User: The target is a muconolactone isomerase domain-containing protein from Cyanobacteriota.

Target sequence: MNRYMVEVTLSGVDPNQFETLAAKEQEVVAELTKTGFIEQIYVRNDLSGAYLVVEERDESYVRQQFNRFPLFPYMTLKLVQLQNQS

Starting nanobody, numbered sequentially along the chain: QVQLQESGGGLVQAGGSLRLSCAASGRIFYILGMGWFRQAPGKEREFVATINFYDDKTYYTDSVKGRFTISRDNAKNTVYLQMNSLKPDDTAVYYCAARFNPRVDPRNQNNYNYWGQGTQVTVSS

This is the structural model for those sequences.
Amino acid sequence: MNRYMVEVTLSGVDPNQFETLAAKEQEVVAELTKTGFIEQIYVRNDLSGAYLVVEERDESYVRQQFNRFPLFPYMTLKLVQLQNQS
Amino acid sequence: QVQLQESGGGLVQAGGSLRLSCAASGRIFYILGMGWFRQAPGKEREFVATINFYDDKTYYTDSVKGRFTISRDNAKNTVYLQMNSLKPDDTAVYYCAARFNPRVDPRNQNNYNYWGQGTQVTVSS
């Protein structure tokens, strides 16, 4: 298992759909927190995105988990592998 | 911007009950817990109760256990604090707070990212 910092930047979200998508996104985030995929979240002060600390096998599995987010079509992801902590 | 709006405060006689509500609105994502803190005149703000949104686990300060119950609306970013058997020592401004980090001490006010304006609760003897 590896740890990653995932920089999420949101753009182009339809304002008429944002509230609905964000509510569904919160359910997915809660589920993925419970499974241990999401370890920490830091939201940008300007609300343009967030930084997530996640744990997964590799980058492809990280990206596969992000496909589950309702806001995924509006995301740009940048992944950086972190040192493991034991 | 996330906005937290408290309601339900007021004046009540000792032994009475109040129910506080707090609703989060605005550009909301990644709220994983909400709770209540209180500040009496001349005192530091202190933890009262909190609930995790991902596992529904609740935490209370010792002085309110058995008297206060925190709950949430699963369909909304809203929490409630049912306050029973109120005492004059419960008199304070009650603040709603929200957090988005799951791996932090939920009793520590420094781990909360959004705060309401507060609602006054006054318990007369």

All structures and binding effects here are computed, so they are plausible guesses rather than measurements.

What does Y30→D + Y54→L do to the binder?

Advisor: Y30, in CDR1, hydrogen-bonds to target E25 and lies against V29, I41, V43 and A50, while Y54, in CDR2, rests on target A30 and T33. This candidate is predicted to bind much more weakly than the start. It has no reliable pose. Putting a charge among nonpolar side chains is a likely cost, though the two replacements cannot be separated.

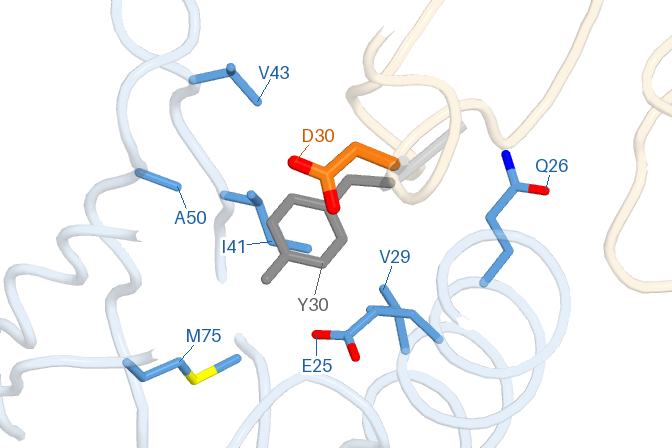
Y30→D near target E25, V29, I41 and V43, with the old side chain gray, the new one orange and target residues blue. Here and below, any dashes link polar atoms that lie close in one sampled model; only those that persist from model to model count as bonds in the text.

User: What about R27→L?

Advisor: R27, in CDR1, leans on target F18 and L47. With leucine, predicted binding is weaker than at the start, and the binder's placement is uncertain. Leucine may lack the reach to cover this patch.

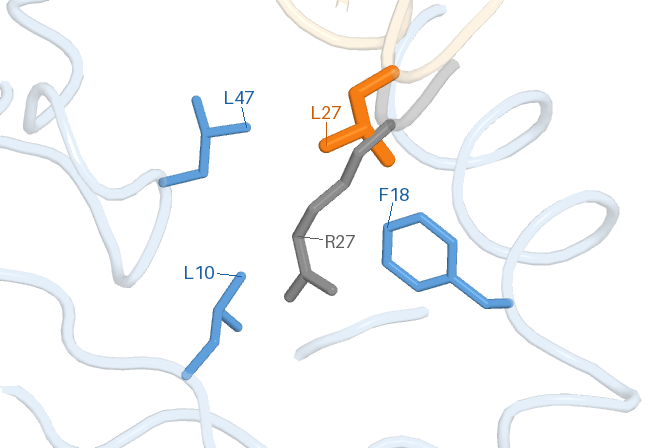
R27→L beside target L10, F18 and L47.

User: And F100→L, in CDR3?

Advisor: F100 touches I41 and V43 on a target strand. The candidate is predicted to bind more weakly. No dependable pose shows why, but staying hydrophobic is apparently not enough here.

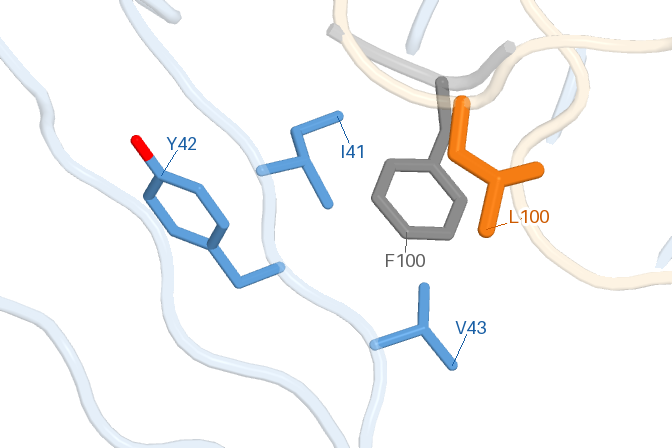
F100→L beside target I41, Y42 and V43.

User: How does Y30→Q + P102→N fare?

Advisor: Y30 spans the target's helix and strands, and P102, in CDR3, meets target T33. Binding is expected to be far weaker, with no settled pose. Losing the tyrosine ring is again a suspect, although removing proline could also loosen CDR3.

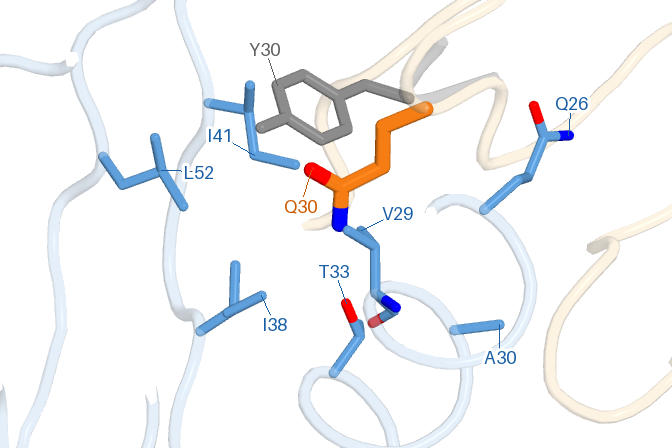
Y30→Q, laid onto the earlier design's pose, near target Q26, V29, T33 and I41.

User: What happens with Y114→R?

Advisor: Y114, in CDR3, has no consistent contact with the target. The candidate is predicted to bind more weakly and cannot be placed with confidence. The contacts do not explain this.

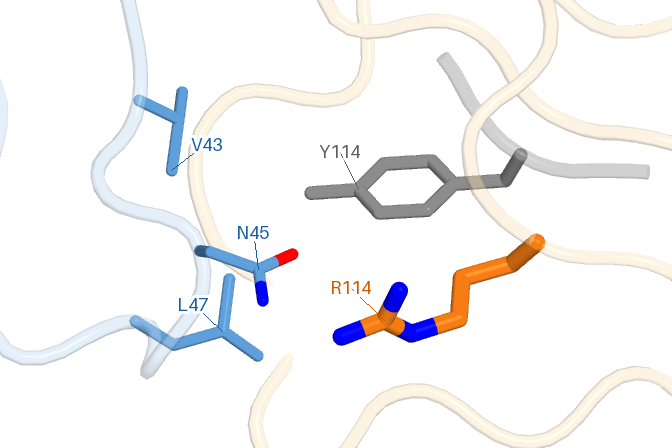
Y114→R with target V43, N45 and L47.

User: And I31→L + Y114→I?

Advisor: I31, in CDR1, hydrogen-bonds through its backbone to target Q26, while Y114 has no regular partner. Modelled binding is weaker, so the start remains the best design so far. The pose is unresolved, but either replacement might alter a loop's shape.

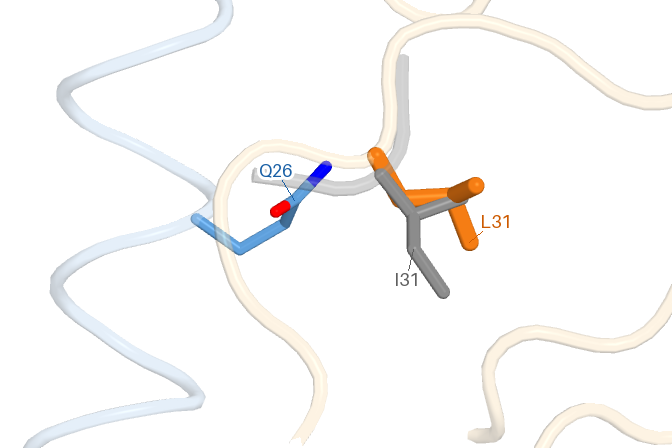
I31→L beside target Q26.

User: What does R27→W do?

Advisor: The arginine lies against target F18 and L47. With tryptophan, the binder is predicted to bind more tightly, making this the best design so far. W27 keeps both partners and adds target L10 and S48. Binder Q1 also reaches target L47, and the backbone of binder I28 bonds to target Q26. A broad ring probably covers this largely nonpolar patch better than arginine or leucine.

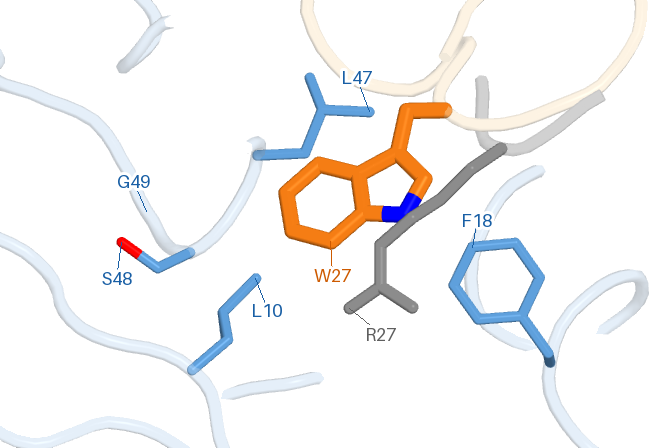
R27→W among target L10, F18, L47 and S48.

User: With W27 carried forward, what about L32→F + F100→I?

Advisor: L32, in CDR1, sits on the target helix at V29, A30 and T33, and F100 now touches target V43. The pair is predicted to bind far more weakly. No trustworthy pose emerges. Phenylalanine may crowd the helix, or branched isoleucine may fit the strand poorly.

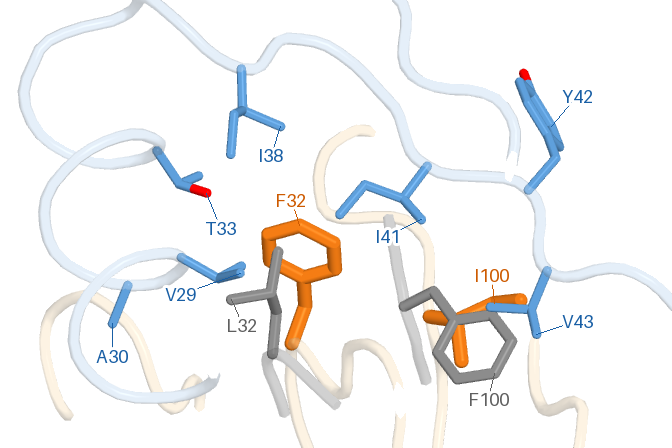
L32→F + F100→I near target V29, A30, T33 and V43.

User: And I28→R?

Advisor: I28, in CDR1, touches target A22, and its backbone bonds to target Q26. Predicted binding is weaker than for the best design so far. R28 trades those contacts for a salt bridge with target E19, while binder R103 gains contact with target E39. The charge pair may not repay the lost fit against the helix.

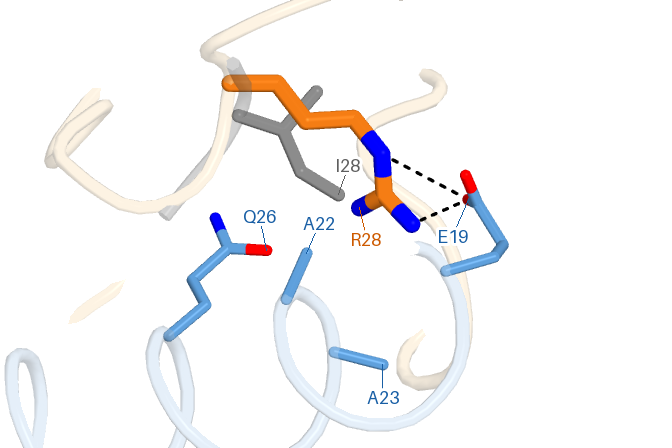
I28→R near target E19, A22 and Q26.

User: What about I28→Q + R103→K?

Advisor: I28 has those same contacts with target A22 and Q26, while R103, in CDR3, only grazes target T33, G36, I38 and E39. Much weaker binding is predicted, without a clear pose. Position 28 may prefer a nonpolar side chain, though the lysine could share the blame.

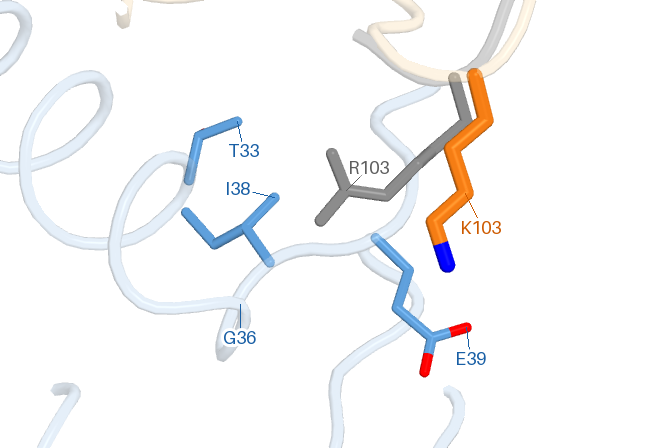
R103→K near target T33, G36, I38 and E39.

User: How does F100→N fare?

Advisor: F100 rests against target V43. This candidate is predicted to bind much more tightly and becomes the best design so far. N100 still touches V43, and the contact changes lie elsewhere. Binder F29 gains target V43 and G49, and binder Y30 regains its hydrogen bond to target E25. Binder Q1, W27 and I28 lose their links to target L47, L10 and Q26, respectively. A compact polar residue may let CDR1 settle differently. Size alone seems insufficient, since leucine did not help in the starting design.

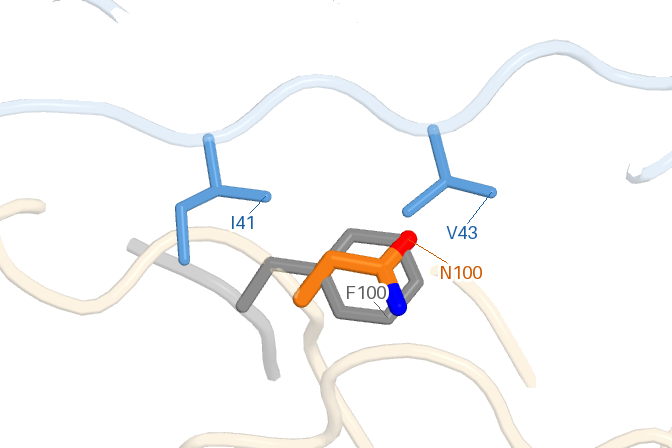
F100→N beside target I41 and V43.

User: Keeping W27 and N100, what does R107→Y do?

Advisor: R107, in CDR3, makes no lasting contact with the target. Predicted binding is about the same, and the replacement is not kept. Tyrosine finds no steady partner either, which probably explains the indifference, although binder Y30 loses contact with target V43.

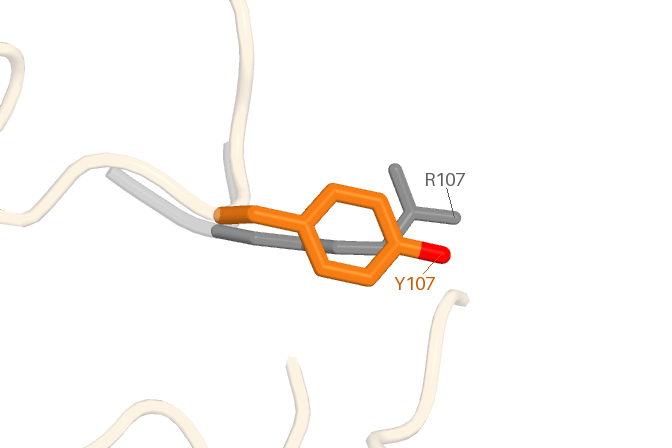
R107→Y, with no target residue close enough to draw.

User: And F53→A + Y54→D, in CDR2?

Advisor: F53 skims target Q26 and A30, and Y54 covers target A30 and T33. The candidate is expected to bind more weakly. A53 stays marginal, while D54 keeps the tyrosine's partners and adds target K34. Binder Q1 and W27 gain contacts, but binder F29 loses target V43 and G49, and Y30 loses its bond to target E25. That shift in CDR1 may outweigh the gains.

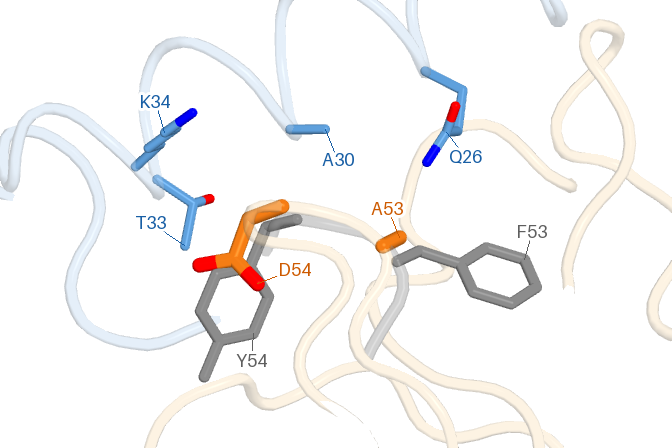
F53→A + Y54→D near target Q26, A30, T33 and K34.

User: What happens with W27→L + I31→Y?

Advisor: W27 lies on target F18 and L47 and hydrogen-bonds to the L47 backbone, while the backbone of I31 bonds to target Q26. Computed binding is far weaker, and the pose is uncertain. Leucine offers neither tryptophan's surface nor its ring NH, a likely cost, and the bulky tyrosine may add another.

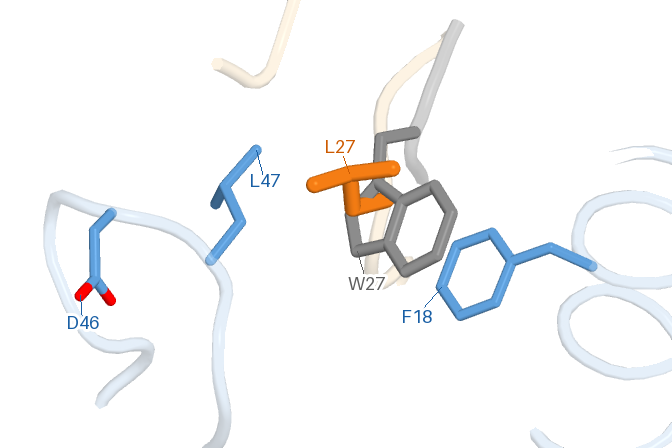
W27→L beside target F18, D46 and L47.

User: What about N101→S?

Advisor: N101, in CDR3, rests against target Q40 and hydrogen-bonds to both Q40 and the backbone of target I41. With serine, the binder is predicted to bind more weakly. S101 only brushes those residues, probably because it is too short to bridge them. Binder W27 gains contacts, but F29 loses target V43 and G49, and Y30 loses its bond to target E25.

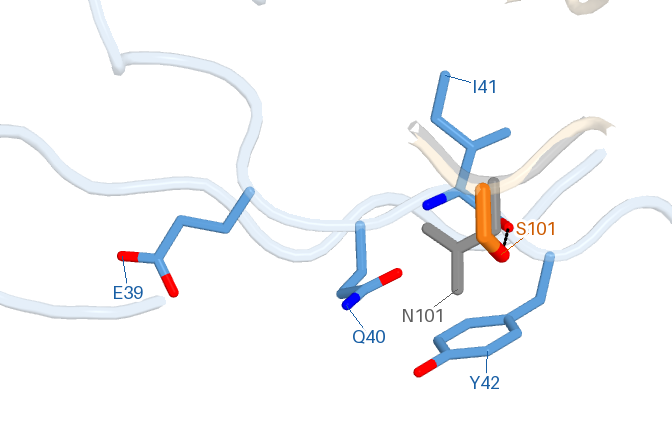
N101→S beside target E39, Q40, I41 and Y42.

User: And W27→R + L32→G?

Advisor: W27 covers target F18 and L47, and L32 now meets target V29, A30 and I41. The prediction is much weaker binding. R27 keeps both partners but lacks the bond to the L47 backbone, and G32 has no stable contact. Binder Y30 also shifts from target E25 toward Q26. Removing leucine plausibly leaves a gap and loosens the loop, compounding the loss of tryptophan.

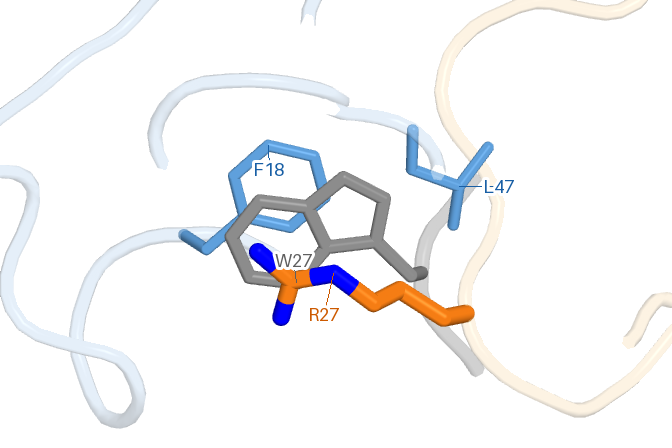
W27→R beside target F18 and L47.

User: How does Y30→A + N100→I fare?

Advisor: Y30 bonds to target E25 and nestles against V29, I41, V43 and A50, while N100 touches target V43. This candidate is predicted to bind far more weakly. The new alanine reaches only target I41, and I100 still meets V43. Binder F29 loses target L10, V43 and G49 as nearby CDR1 residues pick up other contacts. The missing ring probably matters, though giving up asparagine may too.

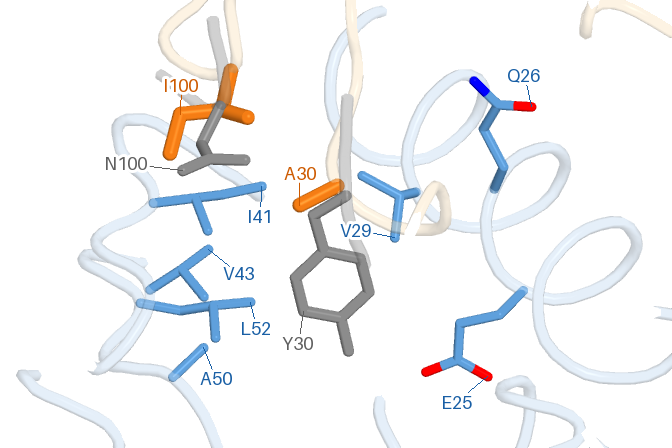
Y30→A + N100→I among target E25, V29, I41, V43 and A50.

User: What does F29→L + F53→L do?

Advisor: F29 contacts target L10, V43, G49, A50 and L71, while F53 only skirts target Q26 and A30. Tighter binding is predicted, and this becomes the best design so far. L29 makes only glancing contacts, including target L10, F18 and V43, and L53 just reaches target A30. These contacts do not explain the gain, and neither replacement can be credited alone.

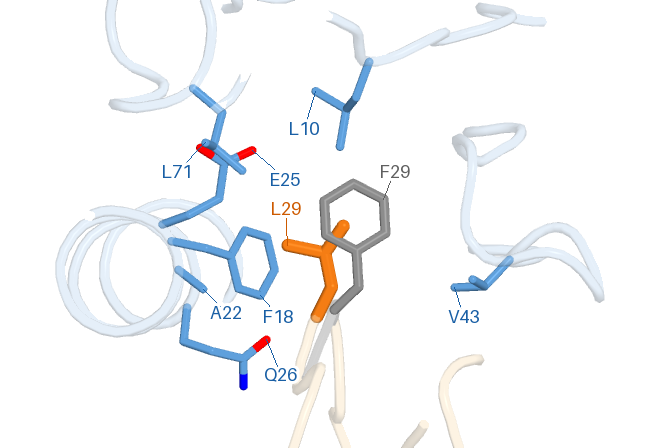
F29→L among target L10, F18, V43 and L71.

User: With both leucines carried forward, what does N101→S do now?

Advisor: N101 still hydrogen-bonds to target Q40 and the I41 backbone. The candidate is predicted to bind more weakly than the best design so far. Serine keeps the I41 bond but loses Q40, which bonds to the backbone of binder P102 instead. Both serine candidates suggest that asparagine's longer amide is useful for holding the two partners at once.

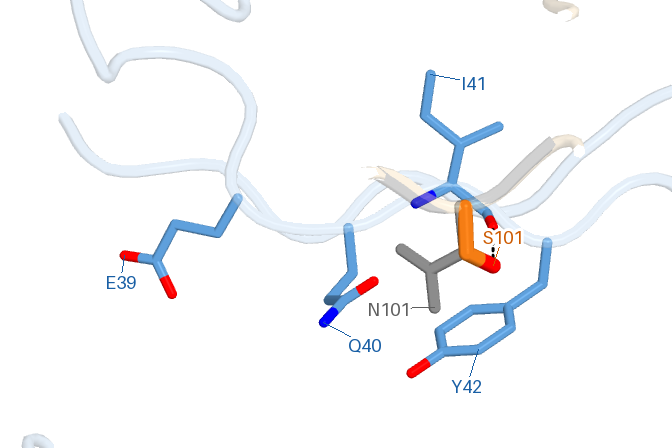
N101→S near target E39, Q40, I41 and Y42.

User: Which design is best overall, and what does this target want from a binder?

Advisor: The best carries R27→W + F29→L + F53→L + F100→N. It is predicted to bind much more tightly than the start, with a confidently modelled interface.

Its sequence: QVQLQESGGGLVQAGGSLRLSCAASGWILYILGMGWFRQAPGKEREFVATINLYDDKTYYTDSVKGRFTISRDNAKNTVYLQMNSLKPDDTAVYYCAARNNPRVDPRNQNNYNYWGQGTQVTVSS

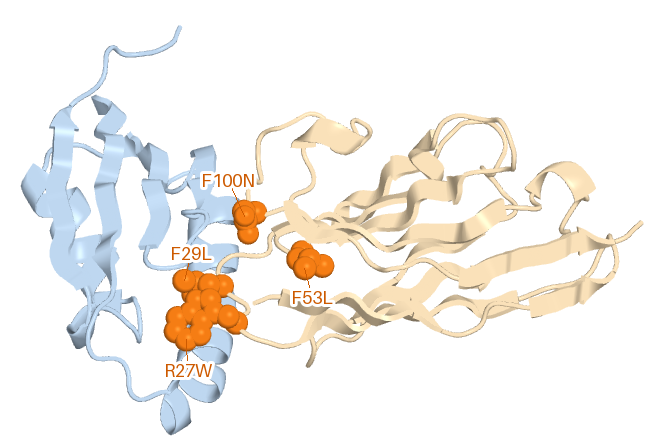
The final complex, with the target pale blue, the binder pale orange and side chains that differ from the start as orange spheres.

The predictions favor an interface led by CDR1. Position 27 suits a broad aromatic ring over target F18 and L47. Position 30 suits tyrosine, which can lie against target V29, I41, V43 and A50 while hydrogen-bonding to E25. The backbones of binder Y30 and I31 hold target Q26, and leucine at 32 covers target V29 and I41. In CDR2, Y54 rests on target A30 and T33. The leucines at binder 29 and 53 are supported only as a pair.

In CDR3, the predictions favor compact amides along the target strand: N100 beside target V43, and N101 bonding to target Q40 and the I41 backbone. Next to them, binder P102 meets target T33, Q40 and I41, and binder R103 meets target E39.

They disfavor leucine at binder 27 or 100, arginine at 28 or 114, and serine at 101. Every candidate that replaces binder Y30 or L32 is predicted to bind far more weakly, although each also carries a second replacement. A new contact with a charged target residue appears to be a poor trade if it disturbs the fit of CDR1.